Researcher: The target is a YokE-like PH domain-containing protein from Clostridia.

Target sequence: MKDFELLIGEEIIKETGGDCWETPGSLKKQVPGKYIFTNRRIIFVGNGVIEKLRVKFEIPYSEIQSVTPYRVVFFSTGIFIQMKNGDSYRLSLRKRELYISMIRNYMEGTVQDGII

Starting minibinder sequence: SILKEFAEIQEAAKDVSVDGTKSTSKRLASLAKRILKNELPEDARRMLGAVISTAEKAVKILTENEENIDEGVNLLHSAIIHTRWALAEIAKHN

A model of the two together, with the target as the first chain:
């Protein structure tokens, strides 16, 4: 909780270890950390002991265009999230099909008026 | 060599059984301790310290309760990533 604050009505649904890529496709640029899935967004907090690994980002479900499996050379854990604004995120999570389904469900439940 | 052993450790990490994860974590902690015997950049030293503590934690929680396998595997993968960063930092200074 010290790394972020919950919004009003926001609840943590799942926490799991994982990583992200700072640069697409580069295994040497993976940042280890923790994913926190709430009912509103995905939060990543880097677990690094040096500044380069202290990465943090948030992905509101309402801003996601699509979520798809992404091939990772080392493991079959890659998840590619394309944002509506053109940004993208590359996540690595064990049991990725579970998380892809969960994200898609929350995307459907967070539609805003006039954005479909 | 260090690089060869690390490659073998990464391949071994694909075995996500309790015994496999414990064995691989022990190998990784041992490798990190060997690397730490050298003169290293400070960031690499800090990263290898994190490798050891994280890998040893994976062994500990799996020894305590084998139902901790998902957390144990996550800890091992985190330690592997820290090792990649440490080796990259070492290579940068050579």
């Amino acid at each position: 909780m010290k790394d972020f604050e919950l919004l009003i009505g926001e609840e943590i649904i799942k926490e799991t270890g994982g990583d992200c890529w700072e640069t697409p496709g580069s295994l040497k640029k993976q940042v280890p950390g923790k994913y926190i899935f709430t009912n509103r967004r995905i939060i990543f907090v880097g677990n690094g002991v040096i500044e380069k690994l202290r990465v943090k980002f948030e992905i509101p479900y309402s801003e996601i265009q699509s979520v798809t499996p992404y091939r990772v050379v080392f493991f079959s854990t890659g998840i590619f999230i394309q944002m509506k604004n053109g940004d993208s995120y590359r996540l690595s999570l064990r049991k990725r099909e579970l998380y892809i389904s969960m994200i898609r469900n929350y995307m459907e439940g967070t539609v805003q008026d006039g954005i479909i | 060599s260090i690089l060869k052993e690390f490659a073998e450790i990464q391949e071994a990490a694909k075995d996500v059984s309790v015994d496999g994860t414990k064995s691989t974590s022990k190998r990784l902690a041992s490798l990190a301790k060997r690397i730490l015997k050298n003169e290293l950049p400070e960031d690499a030293r800090r990263m290898l310290g994190a490798v050891i503590s994280t890998a040893e934690k994976a062994v500990k929680i799996l020894t305590e309760n084998e139902e901790n396998i998902d957390e144990g595997v996550n800890l091992l993968h985190s330690a592997i990533i820290h090792t990649r960063w440490a080796l990259a930092e070492i290579a940068k200074h050579n």

Modeller: Every structure and binding outcome here is a computed prediction, not a measurement.

Researcher: Would the I81N/W85H variant bind the target less well than the starting design?

Modeller: Yes, far less well, by prediction. In the starting binder's fourth helix, I81 rests against target D19, Q30 and P32, while W85 lies against target K29, K52 and L53 and hydrogen-bonds to the Q30 backbone. The variant has no reliable pose. Losing hydrophobic surface is a plausible cause, though the two mutations can't be separated. The starting design remains the current lead.

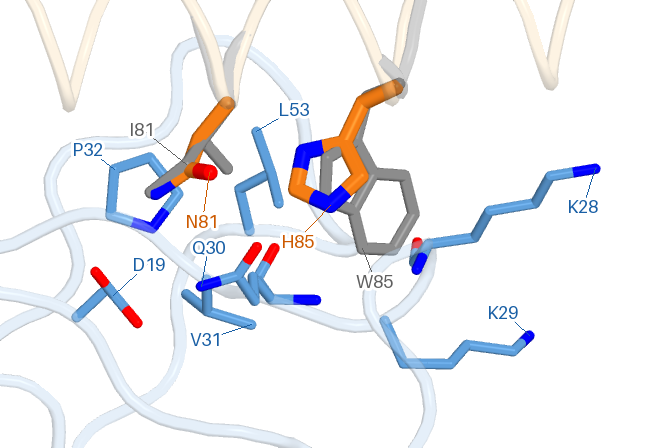
I81N/W85H laid onto the starting pose near target D19, K29, Q30, P32 and L53, with old side chains gray, new ones orange and target residues blue. In every panel, a dashed line is a polar contact in that particular model; the description keeps to bonds found in a majority of the models.

Researcher: Classify D43Y/W85E as affinity-enhancing, affinity-reducing or neutral.

Modeller: Strongly affinity-reducing in the model. Binder D43, in helix 3, originally touches target I50, and the new contacts are uncertain. Glutamate might seem to suit the target lysines around position 85, but it probably can't replace tryptophan's broad ring. D43Y may also contribute.

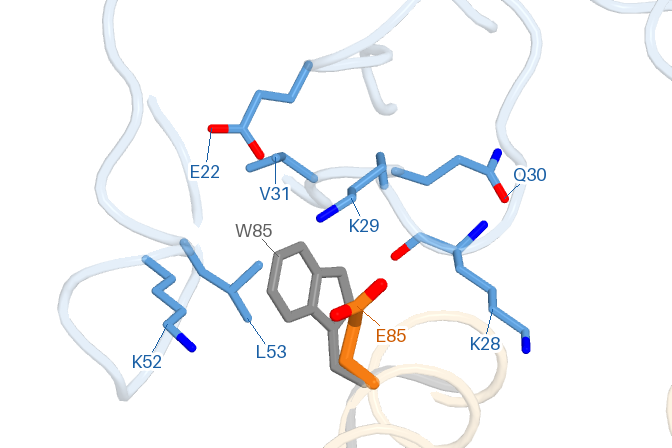
W85E overlaid on the starting pose near target K29, Q30, K52 and L53.

Researcher: With K14V/R84A, does the binder become less sticky?

Modeller: Yes, it is predicted to be less sticky, with no dependable placement. Binder K14, in helix 1, only grazes target F74 and F75, whereas R84, in helix 4, hydrogen-bonds to target Q30. Alanine's side chain can't make that bond, which may explain the loss.

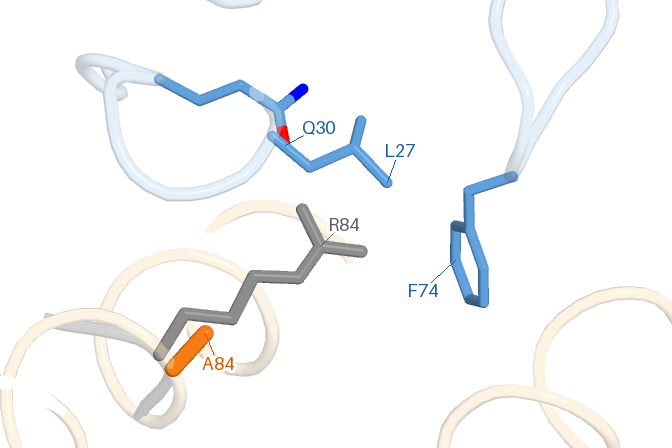
R84A overlaid on the starting pose near target L27, Q30 and F74.

Researcher: Tell me if D43E/E89F compromises binding.

Modeller: Yes, predicted binding is severely compromised. The mutations lengthen the acid beside target I50 and replace a helix 4 glutamate that skims target K52. Losing a negative charge near that lysine could matter, but there is no trustworthy pose to confirm it.

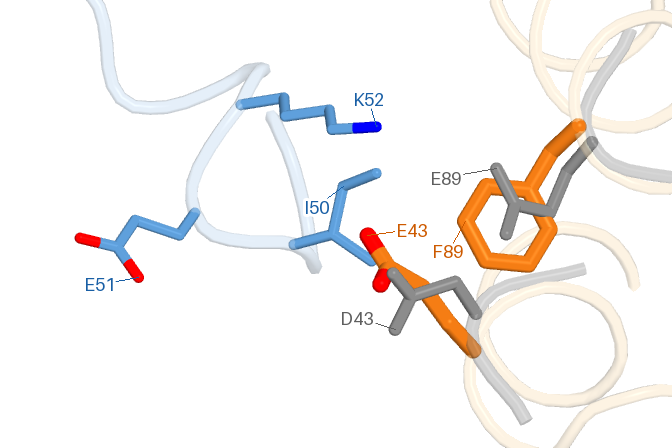
D43E/E89F overlaid on the starting pose near target I50, E51 and K52.

Researcher: Would ordering K92R give me a better binder than I have now?

Modeller: No, the prediction is a worse binder. Binder K92, late in helix 4, sits near another positive charge, target K52. Arginine keeps that mismatch and adds bulk, but its placement is unresolved, so the contacts don't explain the drop.

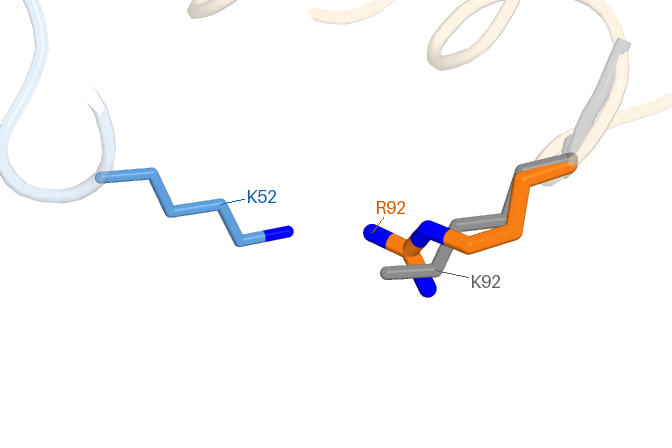
K92R overlaid on the starting pose beside target K52.

Researcher: Which direction does affinity move with R84Q?

Modeller: Downward, in the prediction. This isolates the binder arginine that hydrogen-bonds to target Q30. Glutamine can form hydrogen bonds too, but it is shorter and uncharged. The variant has no settled pose, so a need for reach or charge is an inference.

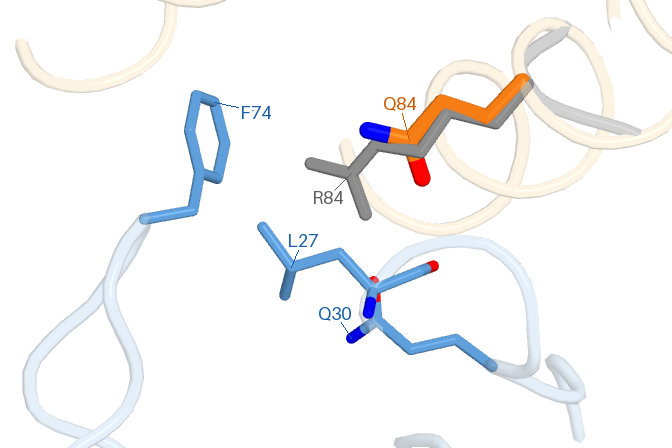
R84Q overlaid on the starting pose near target L27, Q30 and F74.

Researcher: Would R84M bind less well than the current lead?

Modeller: Yes, it is expected to bind less well, again without a clear pose. Methionine is long and flexible but lacks arginine's hydrogen-bond donors for target Q30. Alongside the alanine and glutamine variants, this suggests that arginine's charged tip matters.

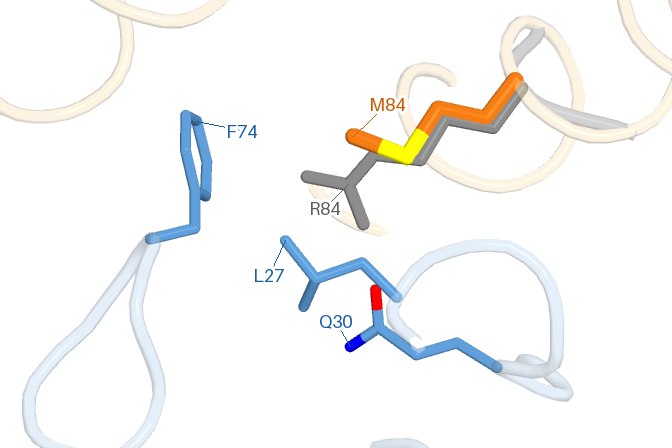
R84M overlaid on the starting pose near target L27, Q30 and F74.

Researcher: Is I81L affinity-enhancing, affinity-reducing or neutral?

Modeller: Affinity-reducing, as modelled. Leucine matches isoleucine in size and is similarly hydrophobic, but it branches farther from the backbone. Its contacts are uncertain, yet the result suggests that the surface formed by target D19, Q30 and P32 is selective about shape.

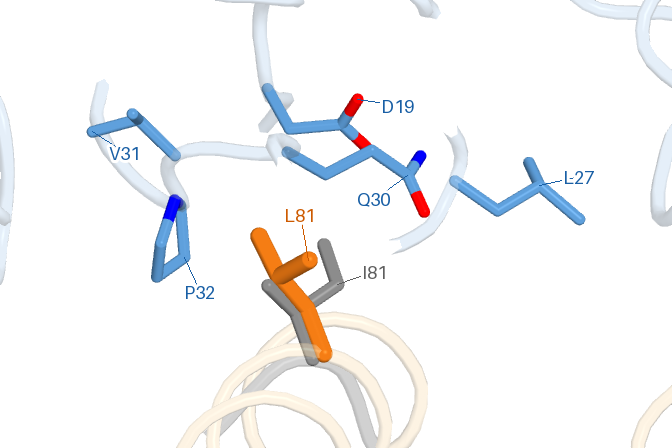
I81L overlaid on the starting pose near target D19, Q30 and P32.

Researcher: Does V73Q/I81F make the binder less sticky?

Modeller: Yes, less sticky by prediction, and it can't be placed reliably. Binder V73, in helix 4, originally leans on target R94. Glutamine makes that position polar, while phenylalanine may be too bulky beside target Q30 and P32. Either could be responsible.

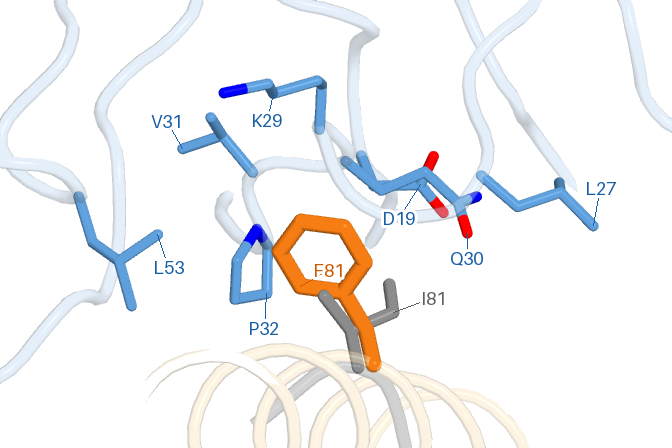
I81F overlaid on the starting pose near target D19, Q30 and P32.

Researcher: Does N74L/H77I compromise binding?

Modeller: Yes, computed binding is compromised. In the binder's helix 4, N74 lies against target G17 and H77 against target F75. Both become branched hydrocarbons, with no dependable new contacts to explain the loss. Extra hydrophobicity alone doesn't appear to help here.

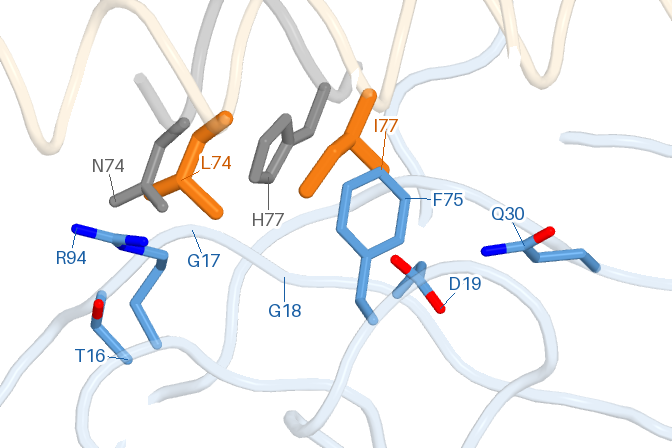
N74L/H77I near target T16, G17, F75 and R94.

Researcher: Would ordering V16Q/R46Y get me a better binder?

Modeller: No, a far worse one is predicted. Binder V16, in a loop, brushes target R94, and R46, in helix 3, brushes target V49 and I50. These light contacts don't explain so large a loss, and the variant's pose is uncertain. The starting design is still the current lead.

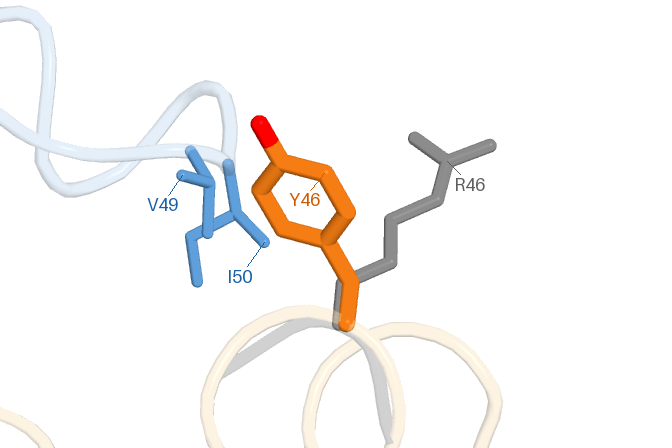
R46Y overlaid on the starting pose near target V49 and I50.

Researcher: Which way does affinity move with V16E/R46K?

Modeller: Upward, in the model. Where valine hardly reaches target R94, binder E16 forms a salt bridge, which neutral glutamine cannot do. Binder K46 also settles against target I50, probably through its hydrocarbon stem. Either or both may supply the gain, and both carry forward into the current lead.

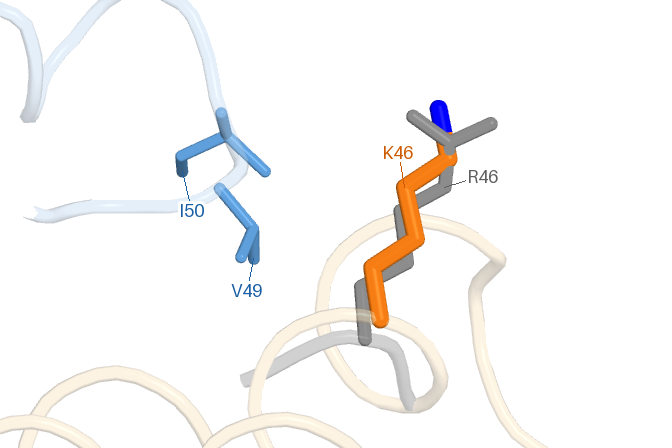
R46K beside target V49 and I50.

Researcher: Would adding M47L make it bind less well than the current lead?

Modeller: No, it is predicted to bind far better. At this helix 3 position, both side chains press against target I50, so the contact partner doesn't explain the gain. Leucine is branched and less flexible, and may fit that hydrophobic surface more snugly. M47L joins the current lead.

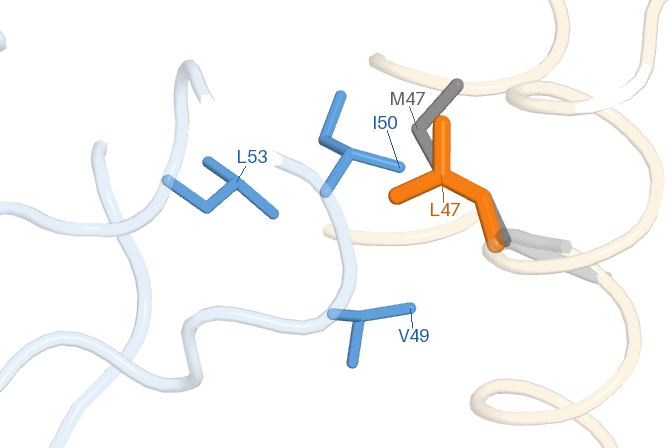
M47L near target V49, I50 and L53.

Researcher: Classify N74A/K92S as enhancing, reducing or neutral for affinity.

Modeller: Neutral, by prediction. Binder A74 gives up the contact with target G17 and only grazes target R94. Binder S92 removes the like charge near target K52 but makes no lasting contact, while binder R84 gains packing against target F74. Gains and losses may cancel, or all be small. Neither mutation is kept.

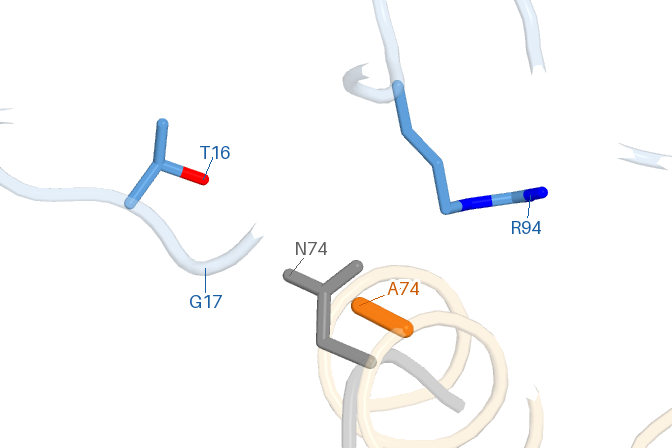
N74A near target T16, G17 and R94.

Researcher: With D43A/N74L, does the binder become less sticky?

Modeller: Yes, far less sticky in the model. Binder A43 retains little of aspartate's contact with target I50, while L74 keeps target G17 and adds target R94. Lost packing at 43 or an ill-suited leucine at 74 could be responsible. Every variant changing D43 fares far worse, but none changes it alone.

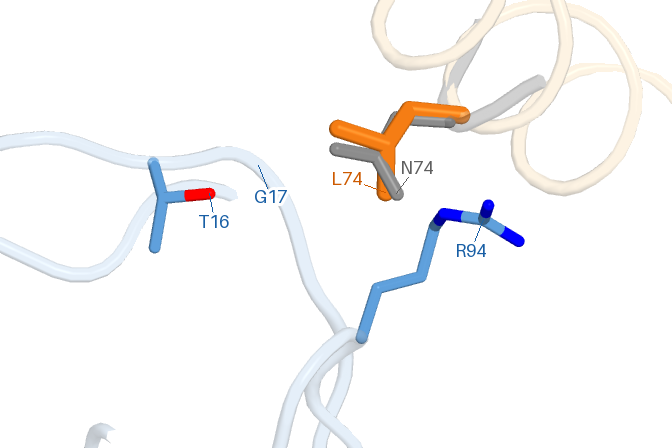
N74L near target T16, G17 and R94.

Researcher: Tell me if D70E/H82L compromises binding.

Modeller: It doesn't; it strengthens predicted binding. Both positions are in the binder's helix 4. D70 forms salt bridges with target R94 and K95, whereas E70 keeps the first and rests against K95. Binder H82 touches target P32 and N47, and L82 keeps only P32, whose nonpolar ring may suit leucine better. Both mutations enter the current lead, though this pair alone can't assign credit.

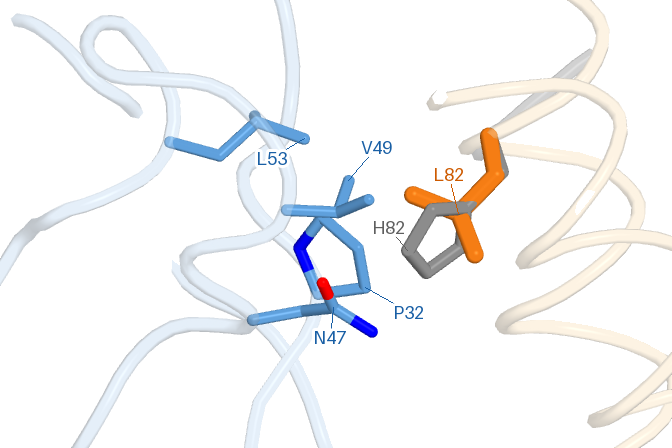
H82L near target P32, N47, V49 and L53.

Researcher: Would ordering I81Y/A88Y give me a better binder than I have now?

Modeller: No, the prediction is a far worse binder with no reliable pose. One tyrosine replaces the isoleucine against target D19, Q30 and P32, and the other replaces a helix 4 alanine that just reaches target K29. The large rings may crowd the interface.

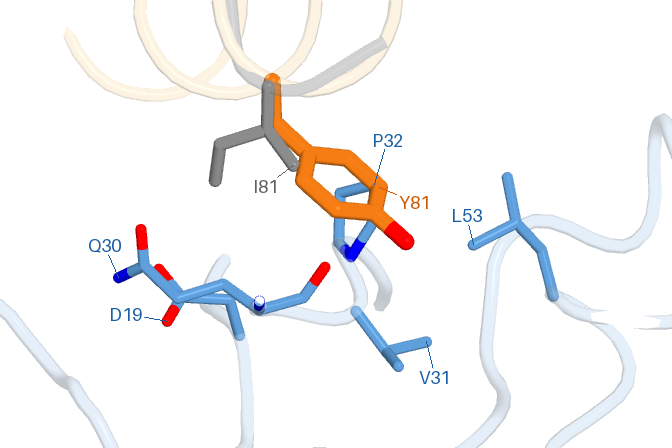
I81Y overlaid on the current lead's pose near target D19, Q30 and P32.

Researcher: Which direction does affinity move with D43F/I81H?

Modeller: Sharply downward, as computed, and the new contacts are unresolved. Phenylalanine might look suited to target I50, but it adds bulk and removes a charge. Histidine puts a flat, polar ring where binder I81 meets target P32. Neither is isolated, although every variant replacing I81 loses ground.

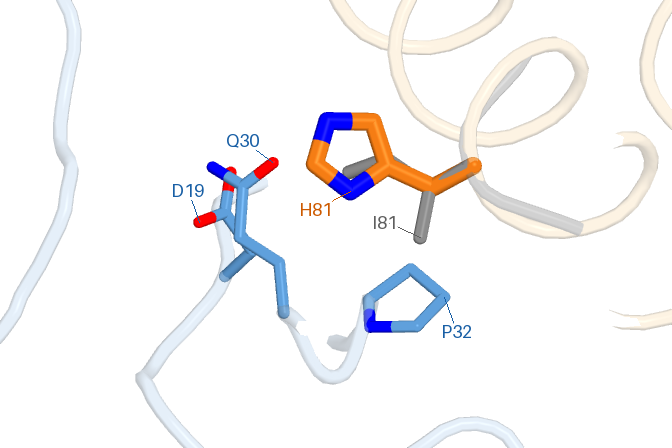
I81H overlaid on the current lead's pose near target D19, Q30 and P32.

Researcher: Would E70D bind less well than the current lead?

Modeller: No, about as well, by prediction. Binder D70 keeps the salt bridge to target R94 and restores the one to K95. Either acid seems to serve, which points to H82L as the source of the earlier pair's gain. The current lead keeps E70.

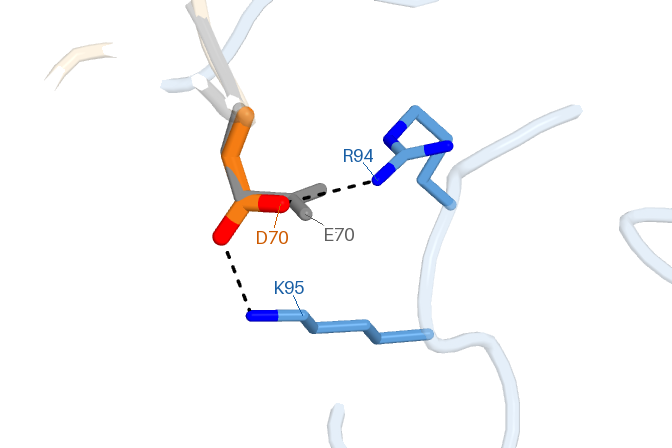
E70D beside target R94 and K95.

Researcher: Which design ranks highest overall?

Modeller: The one carrying V16E/R46K/M47L/D70E/H82L. It is predicted to bind far better than the start, with a confidently modelled interface.

Its sequence is: SILKEFAEIQEAAKDESVDGTKSTSKRLASLAKRILKNELPEDARKLLGAVISTAEKAVKILTENEENIEEGVNLLHSAIILTRWALAEIAKHN

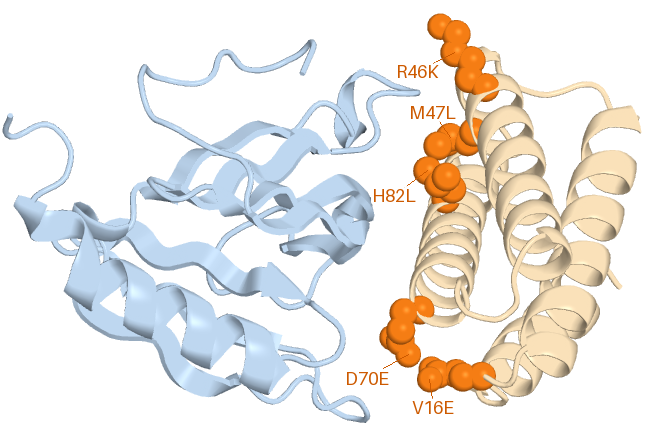
The whole final complex, with the target pale blue, the binder pale orange and side chains that differ from the start as orange spheres.

Researcher: What does this target want from a binder?

Modeller: The predictions favor well-fitted aliphatic side chains on its hydrophobic patches: binder L47 against target V49 and I50, flanked by K46 and A50, and binder L82 against target P32. Along the binder's helix 4, they favor isoleucine at 81 and arginine at 84 for its hydrogen bond to target Q30. Tryptophan at 85 probably matters for both packing and its backbone hydrogen bond, though that evidence comes from paired mutations.

The favored design also sets acids opposite the target's basic residues: binder E16 at target R94, either acid at binder position 70 by target R94 and K95, and binder E89 at target K52.

On the binder, the predictions argue against replacing I81, even with leucine, against giving up R84, and against arginine at 92. With less certainty, they also discourage changing D43 or W85, putting leucine at 74, and adding aromatic rings at 46, 88 or 89.